Substitutions in a minibinder against a Rhodobacterales thioesterase

The binder covered an exposed β-strand of the target, a thioesterase from Rhodobacterales, together with a neighbouring tyrosine-rich helix and the surrounding loops. The first strand of the 74-residue minibinder paired with the target strand, while its second helix and loops lay over the adjoining surface.

Target sequence: MFHYPQKILFQHCDPAGIVFYPRYYEMLNACIEAWFDEVLGYSFAKMHGADGRGVPTVWQNAEFHAPSRHGDALGFALRVTQVGTSSLDLEVQATCDKDQRAHFTCRLVFIRKDNGRSEPWPPELRQKLLNISKEDM

Starting binder sequence: GVVVEYDELIDNVPVYAAYLSAPEVRLPRDPGETVVIELRVVFHPDRVTVDMRVEMYRGGRVRVIERRFVFFLR

Backbone model:
Amino acid sequence: MFHYPQKILFQHCDPAGIVFYPRYYEMLNACIEAWFDEVLGYSFAKMHGADGRGVPTVWQNAEFHAPSRHGDALGFALRVTQVGTSSLDLEVQATCDKDQRAHFTCRLVFIRKDNGRSEPWPPELRQKLLNISKEDM
Amino acid sequence: GVVVEYDELIDNVPVYAAYLSAPEVRLPRDPGETVVIELRVVFHPDRVTVDMRVEMYRGGRVRVIERRFVFFLR
């Protein structure tokens, strides 16, 4: 399971000092990007730039039960829940001192940027994804 | 809706634009409150559509917000 720390800064908050919900999605995307780079070894720079590929979100659910406030030290924990031919399902839990703050489930699809069509994961990458999926179960 | 033109498909930009377009959504502040946000994104040859549904549970009541965004590709 991949862990991504995020301290809540003043810029993340509304005037009441509570995280404004779109800032969670910026943090989530940063977590996912870091995971691709650090765990898969497949940075977004290489994916989008040299390879002309992308992993856009096609479905996402988020549940929020408690606020996060300026100064909170959040941990985003990412696990792979399913690997398809061209798709990837992720679960990401944001916690503060073991208190649940947000729960995300996401589906990403591997695409060619020039036409938006899905493509199978490259074989070596697919094997890494399958191995991680087994470890995260 | 909002019409935006892109030179190429960009990861998650339509998702970000959809989230920023619903600033009335407030995350829970009090115990027992829950907010659920769901997005569905469909890529077409000439456009991207985003459907957003928000359910806000407060004081035994639910408020539902639904938005559809269309982003045209060049």

All structures were modelled, and every statement about binding is a prediction drawn from those models rather than a measurement. Each variant was compared with the current lead, initially the starting design. Residues belong to the binder unless marked as the target's.

L9P, in the first helix, left predicted binding about the same. Leucine had only grazed target I111, K113 and G116, and proline made no steady contact, so there was probably little to lose.

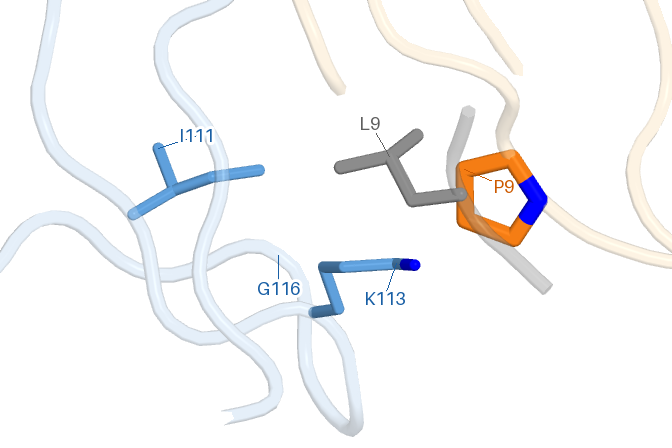
L9P near target I111, K113 and G116, with the old side chain gray, the new one orange and target residues blue. Here and below, any dashes link polar atoms that lie close in one sampled model; the text counts only contacts that most of the models share.

E8W, P28W and F43N together were expected to reduce affinity greatly. Helical E8 had scarcely reached target K113, but loop residue P28 had rested on target F64 and H65, and F43, in the first strand, on target P56 and V58. The variant could not be placed reliably. Loss of either nonpolar contact was a plausible cause, though no substitution was isolated.

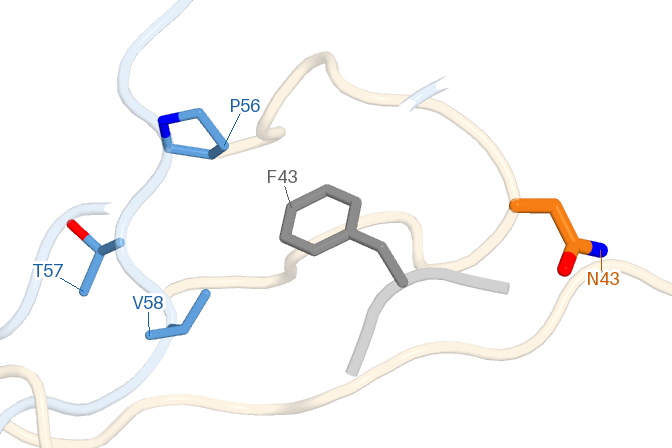
F43N laid onto the current lead's pose, with target P56, T57 and V58.

Predicted affinity was much lower with L9V, L27N and E38F. L9 was peripheral, whereas loop residue L27 had nestled against target Y21, Y24 and F64, and strand residue E38 had lain against and hydrogen-bonded to target W59. No dependable complex emerged, and this variant alone could not show which change mattered.

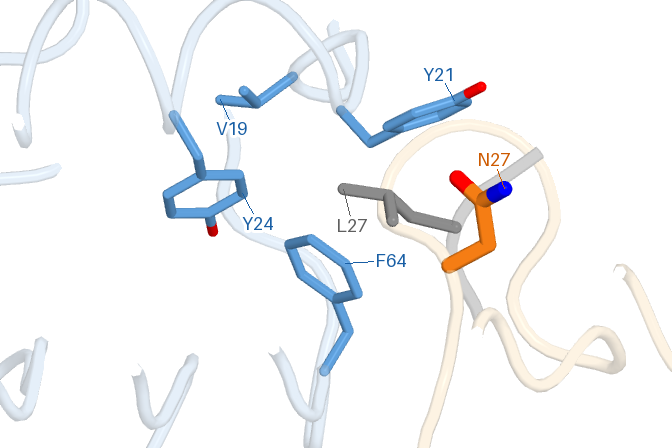
L27N beside target V19, Y21, Y24 and F64.

L27N alone also made predicted binding far weaker, with no clear binding mode. Asparagine is close to leucine in size, but its polar amide probably suited the aromatic cluster of target Y21, Y24 and F64 poorly. This substitution was enough to account for the preceding loss, although that did not clear L9V or E38F.

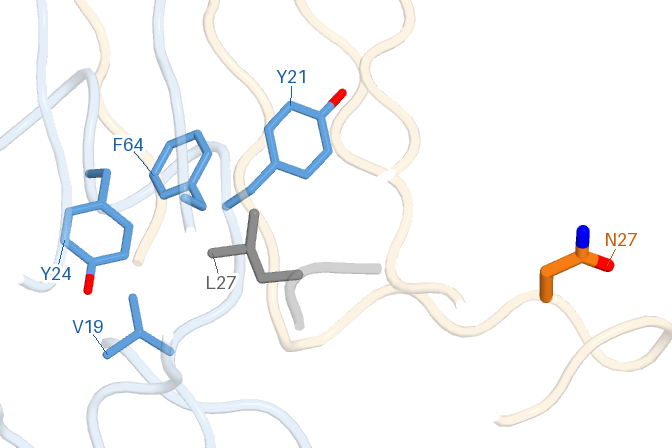
L27N superimposed on the current lead's pose, among target V19, Y21, Y24 and F64.

R29V, in the same loop, was expected to give a much weaker binder. Arginine had leaned on target I18, and the variant had no trustworthy placement. A short, branched valine may have failed to reach that residue or reshaped the loop, but the contact did not fully explain so large an effect.

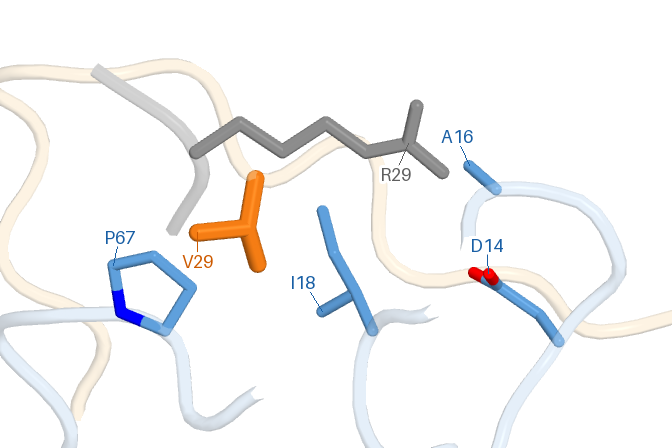
R29V laid onto the current lead's pose, with target D14, A16, I18 and P67.

Combining L20M, V25I and I37F left predicted affinity essentially unchanged. In the second helix, methionine preserved leucine's contact with target P22, while loop position 25 lost its hold on target Y21. Strand position 37 still met target Y21 and F64 and paired with the backbone of target A62, suggesting room for a larger hydrophobic side chain.

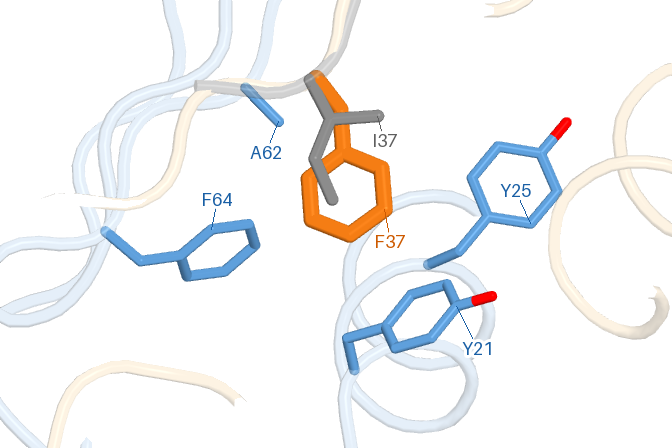
I37F with target Y21, Y25, A62 and F64.

V35A, in the first strand, had little effect on predicted binding. Alanine kept the backbone hydrogen bond to target F64 and also settled against that residue. T34 lost its contacts with target H65, while Y19 gained one with target P22. Strand pairing apparently did not require valine.

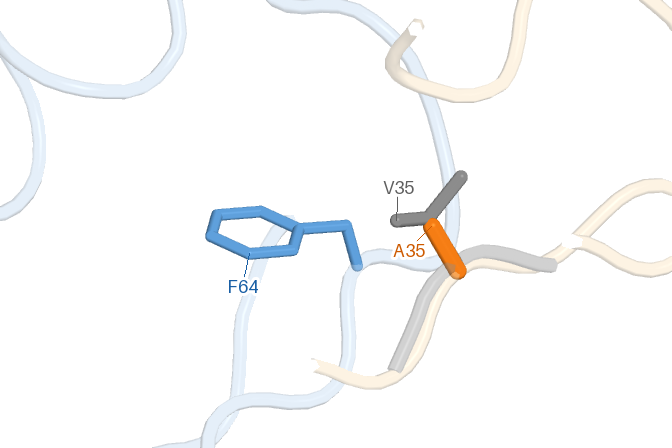
V35A beside target F64.

V35F was expected to reduce affinity. Like alanine, phenylalanine retained the backbone bond and lay against target F64, and T34 again parted from target H65. These shared changes did not explain the different outcomes, although the bulky ring may have been harder to accommodate.

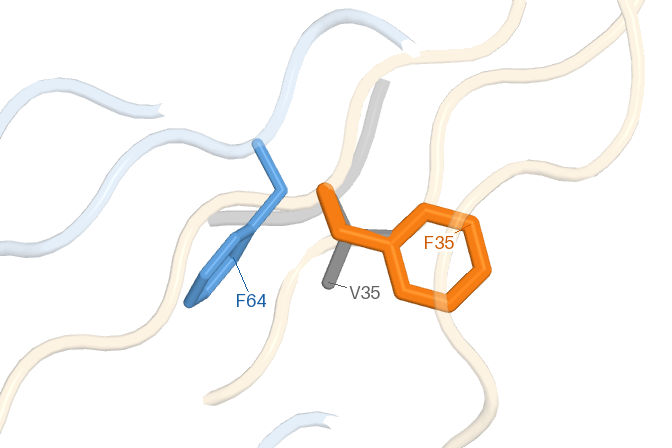
V35F beside target F64.

With V3E, L20E and L39D, predicted affinity stayed level. Loop position 3 remained off the interface. E20 traded contact with target P22 for a salt bridge to target R23, but approached the like charge of target E26. In the strand, D39 kept its backbone bond to target Q60 and added packing and another hydrogen bond there. Gains and costs may have cancelled.

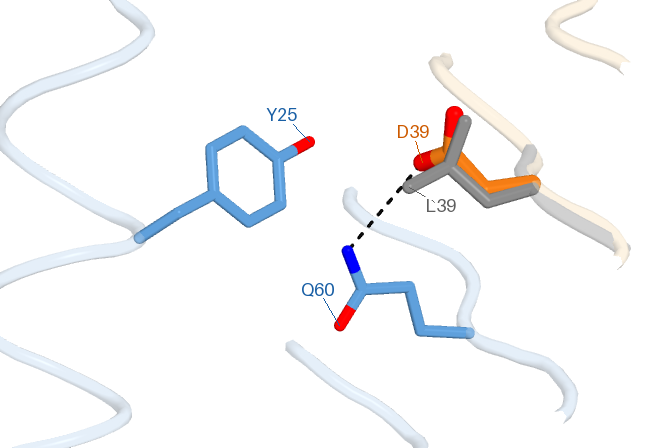
L39D with target Y25 and Q60.

R40K, in the first strand, was expected to leave affinity much as it was. Lysine lay against target W59 as arginine had, consistent with either long side chain covering the indole ring.

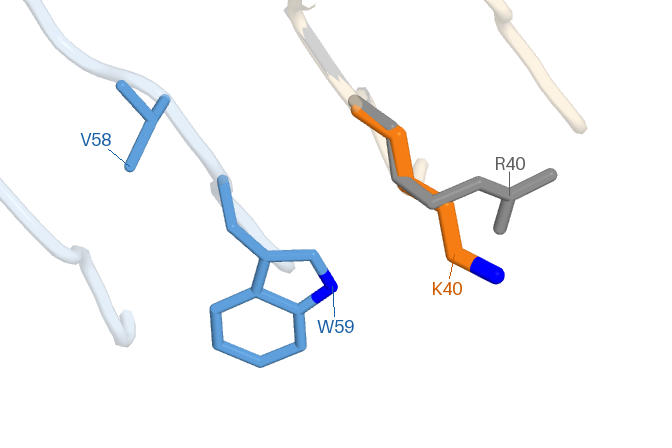
R40K with target V58 and W59.

Predicted binding was similar after I37V. The shorter side chain withdrew from target Y21 and F64, but the backbone bond to target A62 survived. Elsewhere, hydrogen bonds to target H48 and H65 disappeared, while new contacts with target P22, R23 and I111 may have compensated.

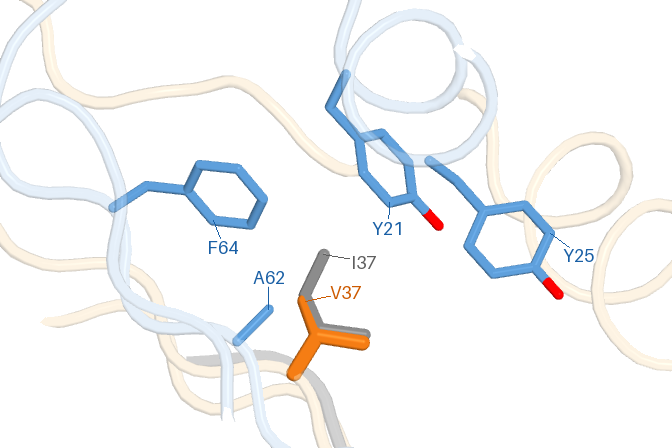
I37V with target Y21, Y25, A62 and F64.

F43W was expected to give a comparable binder. Tryptophan stayed on target P56, lost contact with target V58 and hydrogen-bonded to the backbone of target T57, while N12 lost its own bond to that backbone. Either aromatic ring seemed adequate against the proline.

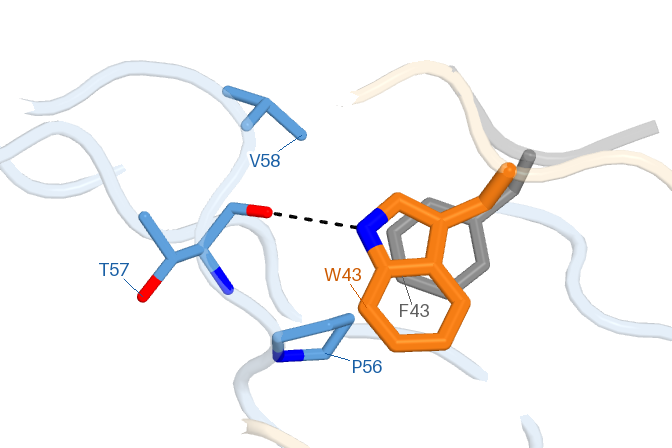
F43W with target P56, T57 and V58.

V25I, I37R and F43Y made predicted binding much weaker. The original residues had touched target Y21, F64, P56 and V58, and the variant yielded no reliable complex. Because V25I had appeared in a tolerated combination and position 43 had accepted another aromatic, a charge at position 37 against target Y21 and F64 was the likeliest cause, though it was not tested alone.

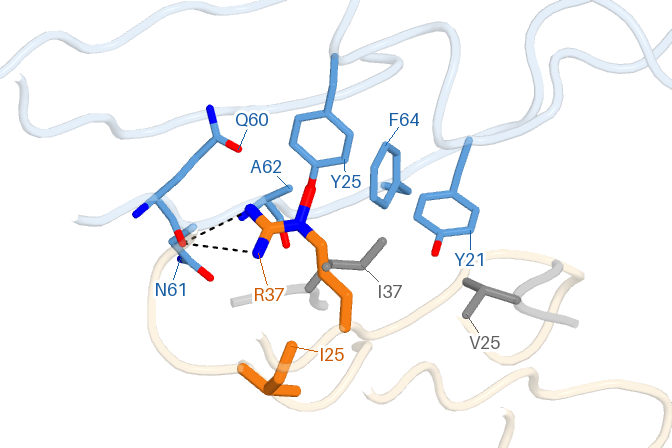
I37R and V25I with target Y21, Y25, Q60, N61, A62 and F64.

The loop substitution E33D did not appreciably alter predicted affinity. Both acids merely brushed target F64 and H65, as expected of a peripheral position. T34 lost contact with target H65, while Y6 and I10 gained contacts around the target loop bearing I111.

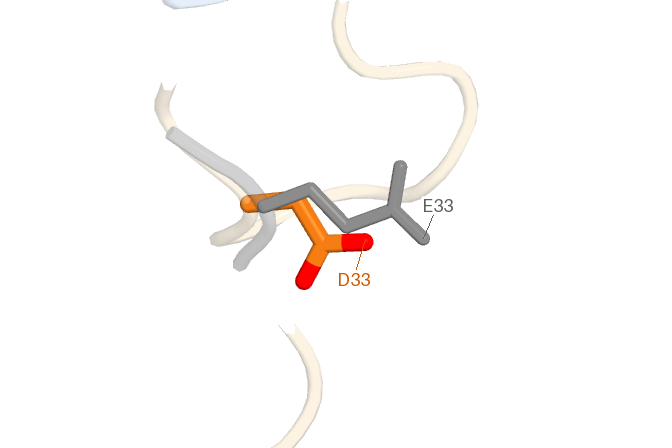
E33D, with no target residue near enough to be drawn.

P28S, V35R and V36M were together expected to reduce affinity sharply. P28 had covered target F64 and H65, V35 had paired with target F64, and V36 had touched target E63. The variant's placement was uncertain. Losing the rigid proline or enlarging position 35 may have disturbed the junction of loop and strand, but their effects could not be separated.

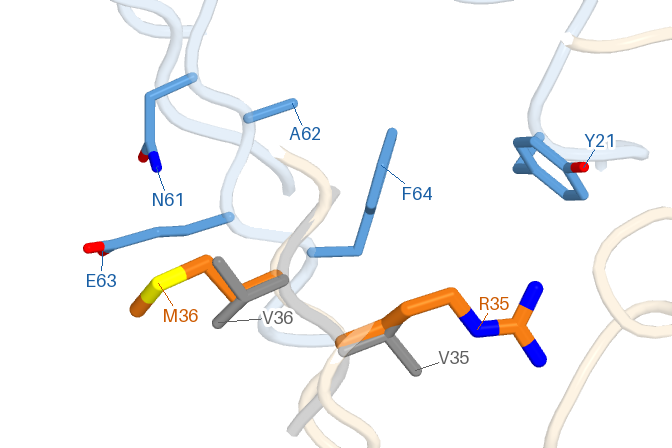
V35R and V36M with target Y21, N61, A62, E63 and F64.

L39F, V54A and M56E made predicted binding much stronger, and this variant became the current lead. F39 kept the backbone bond to target Q60 and reached target Y25, an aromatic partner that leucine had not engaged. Positions 54 and 56, in the second strand, had no steady target contact before or after. Elsewhere, D7 formed a salt bridge with target K113, Y6 met the same lysine, and I10 met target P56, while N12 lost its bonds to target T57 and Y16 left target Y25. The gain may have reflected this broader rearrangement, and no single substitution could be credited.

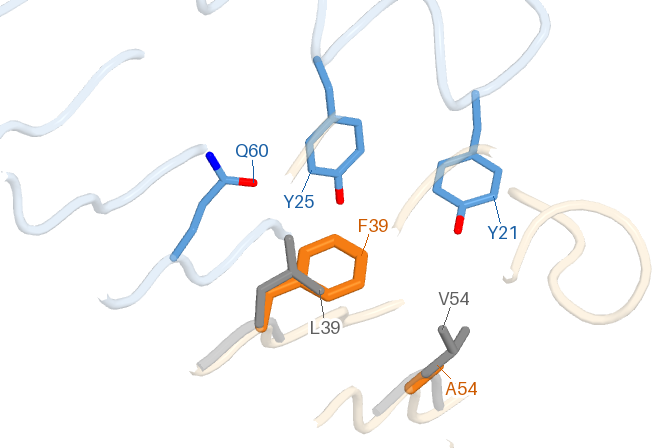
L39F and V54A with target Y21, Y25 and Q60.

I10L, A22G and F39D left predicted affinity near that of the new lead. In the first helix, L10 kept target P56 and I111 and added target H48 and K113. In the second, G22 largely gave up alanine's contacts with target F20, Y21 and P22. D39 lost target Y25 but kept its backbone pairing. Either leucine offset these losses or the ring at position 39 was not essential.

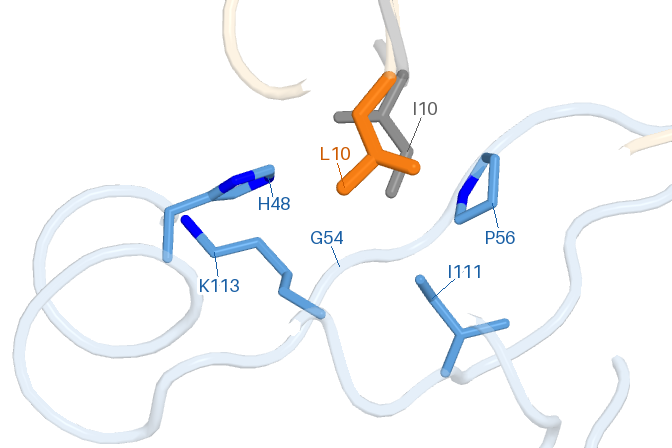
I10L with target H48, G54, P56, I111 and K113.

Y6L, in the first helix, was expected to enhance affinity and was carried into the current lead. Tyrosine had rested on target I111 and K113, whereas leucine only skimmed the lysine, and T34 lost its contacts with target H65. The contacts did not explain the gain; leucine's greater preference for helices was one possible reason.

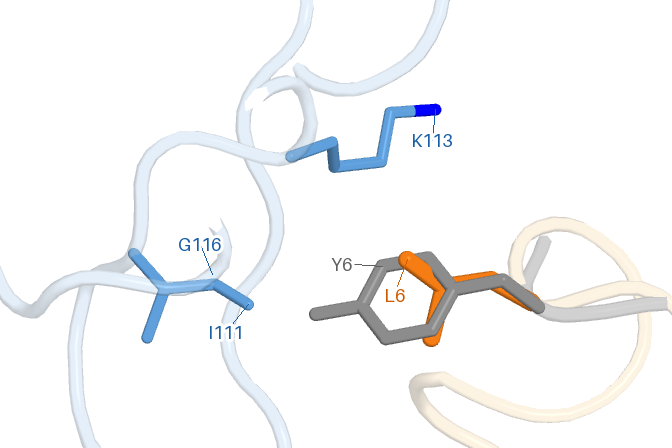
Y6L with target I111, K113 and G116.

F39Y produced no clear change in predicted binding and was not retained. Tyrosine preserved the contact with target Y25 and the backbone bond to target Q60 and added a hydrogen bond to target Y21, while P14 also met target Y25. The new bond may only have repaid the cost of removing water from the hydroxyl.

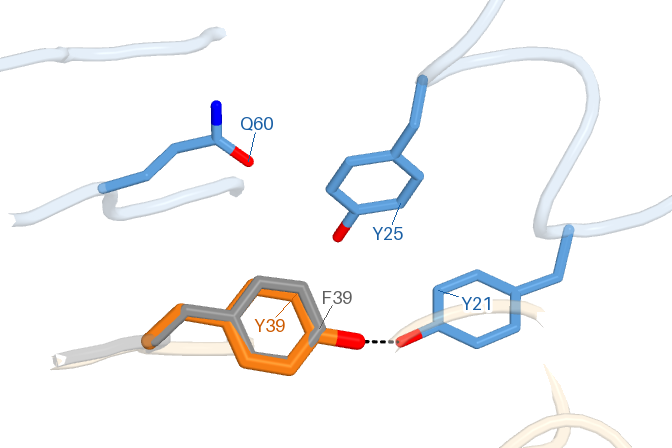
F39Y with target Y21, Y25 and Q60.

The best design overall carried Y6L, L39F, V54A and M56E, and was expected to be a much stronger binder than the starting design.

Final binder sequence: GVVVELDELIDNVPVYAAYLSAPEVRLPRDPGETVVIEFRVVFHPDRVTVDMRAEEYRGGRVRVIERRFVFFLR

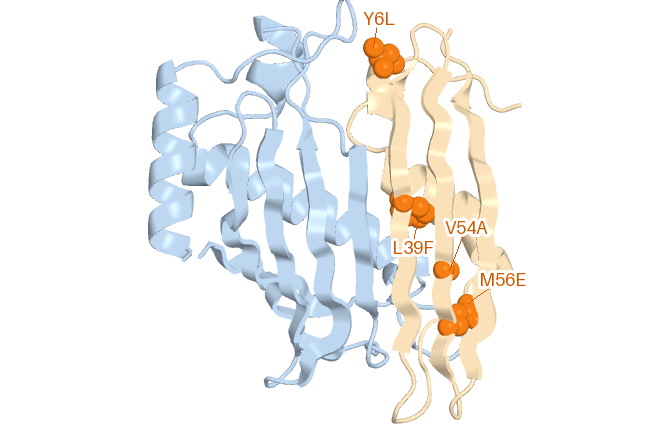
The final complex, with the target pale blue, the binder pale orange and side chains that differ from the start as orange spheres.

The predictions favored a binder that paired its backbone at positions 35, 37, 39 and 41 with target F64, A62, Q60 and V58, and covered the adjacent aromatic surface with nonpolar side chains. The clearest preferences were for leucine over asparagine at position 27, against target Y21, Y24 and F64, and for arginine over valine at position 29. Position 35 suited a small residue, position 37 a hydrophobic one of varied size, position 40 either long basic residue against target W59, and position 43 an aromatic ring against target P56. Position 39 could engage target Y25 with a ring, although aspartate was tolerated in combinations.

The favored design combined F39 with A54 and E56 and carried leucine at position 6. In its model, D7 paired with target K113, I10 and D11 covered the region around target P56 and H48, and the second helix lay across target Y21, P22, Y25 and E26. The predictions argued against a polar residue at position 27, shortening R29 and adding bulk at position 35. Less certainly, because the evidence came only from combined substitutions, they also disfavored replacing P28, placing a charge at position 37 and removing the ring at position 43.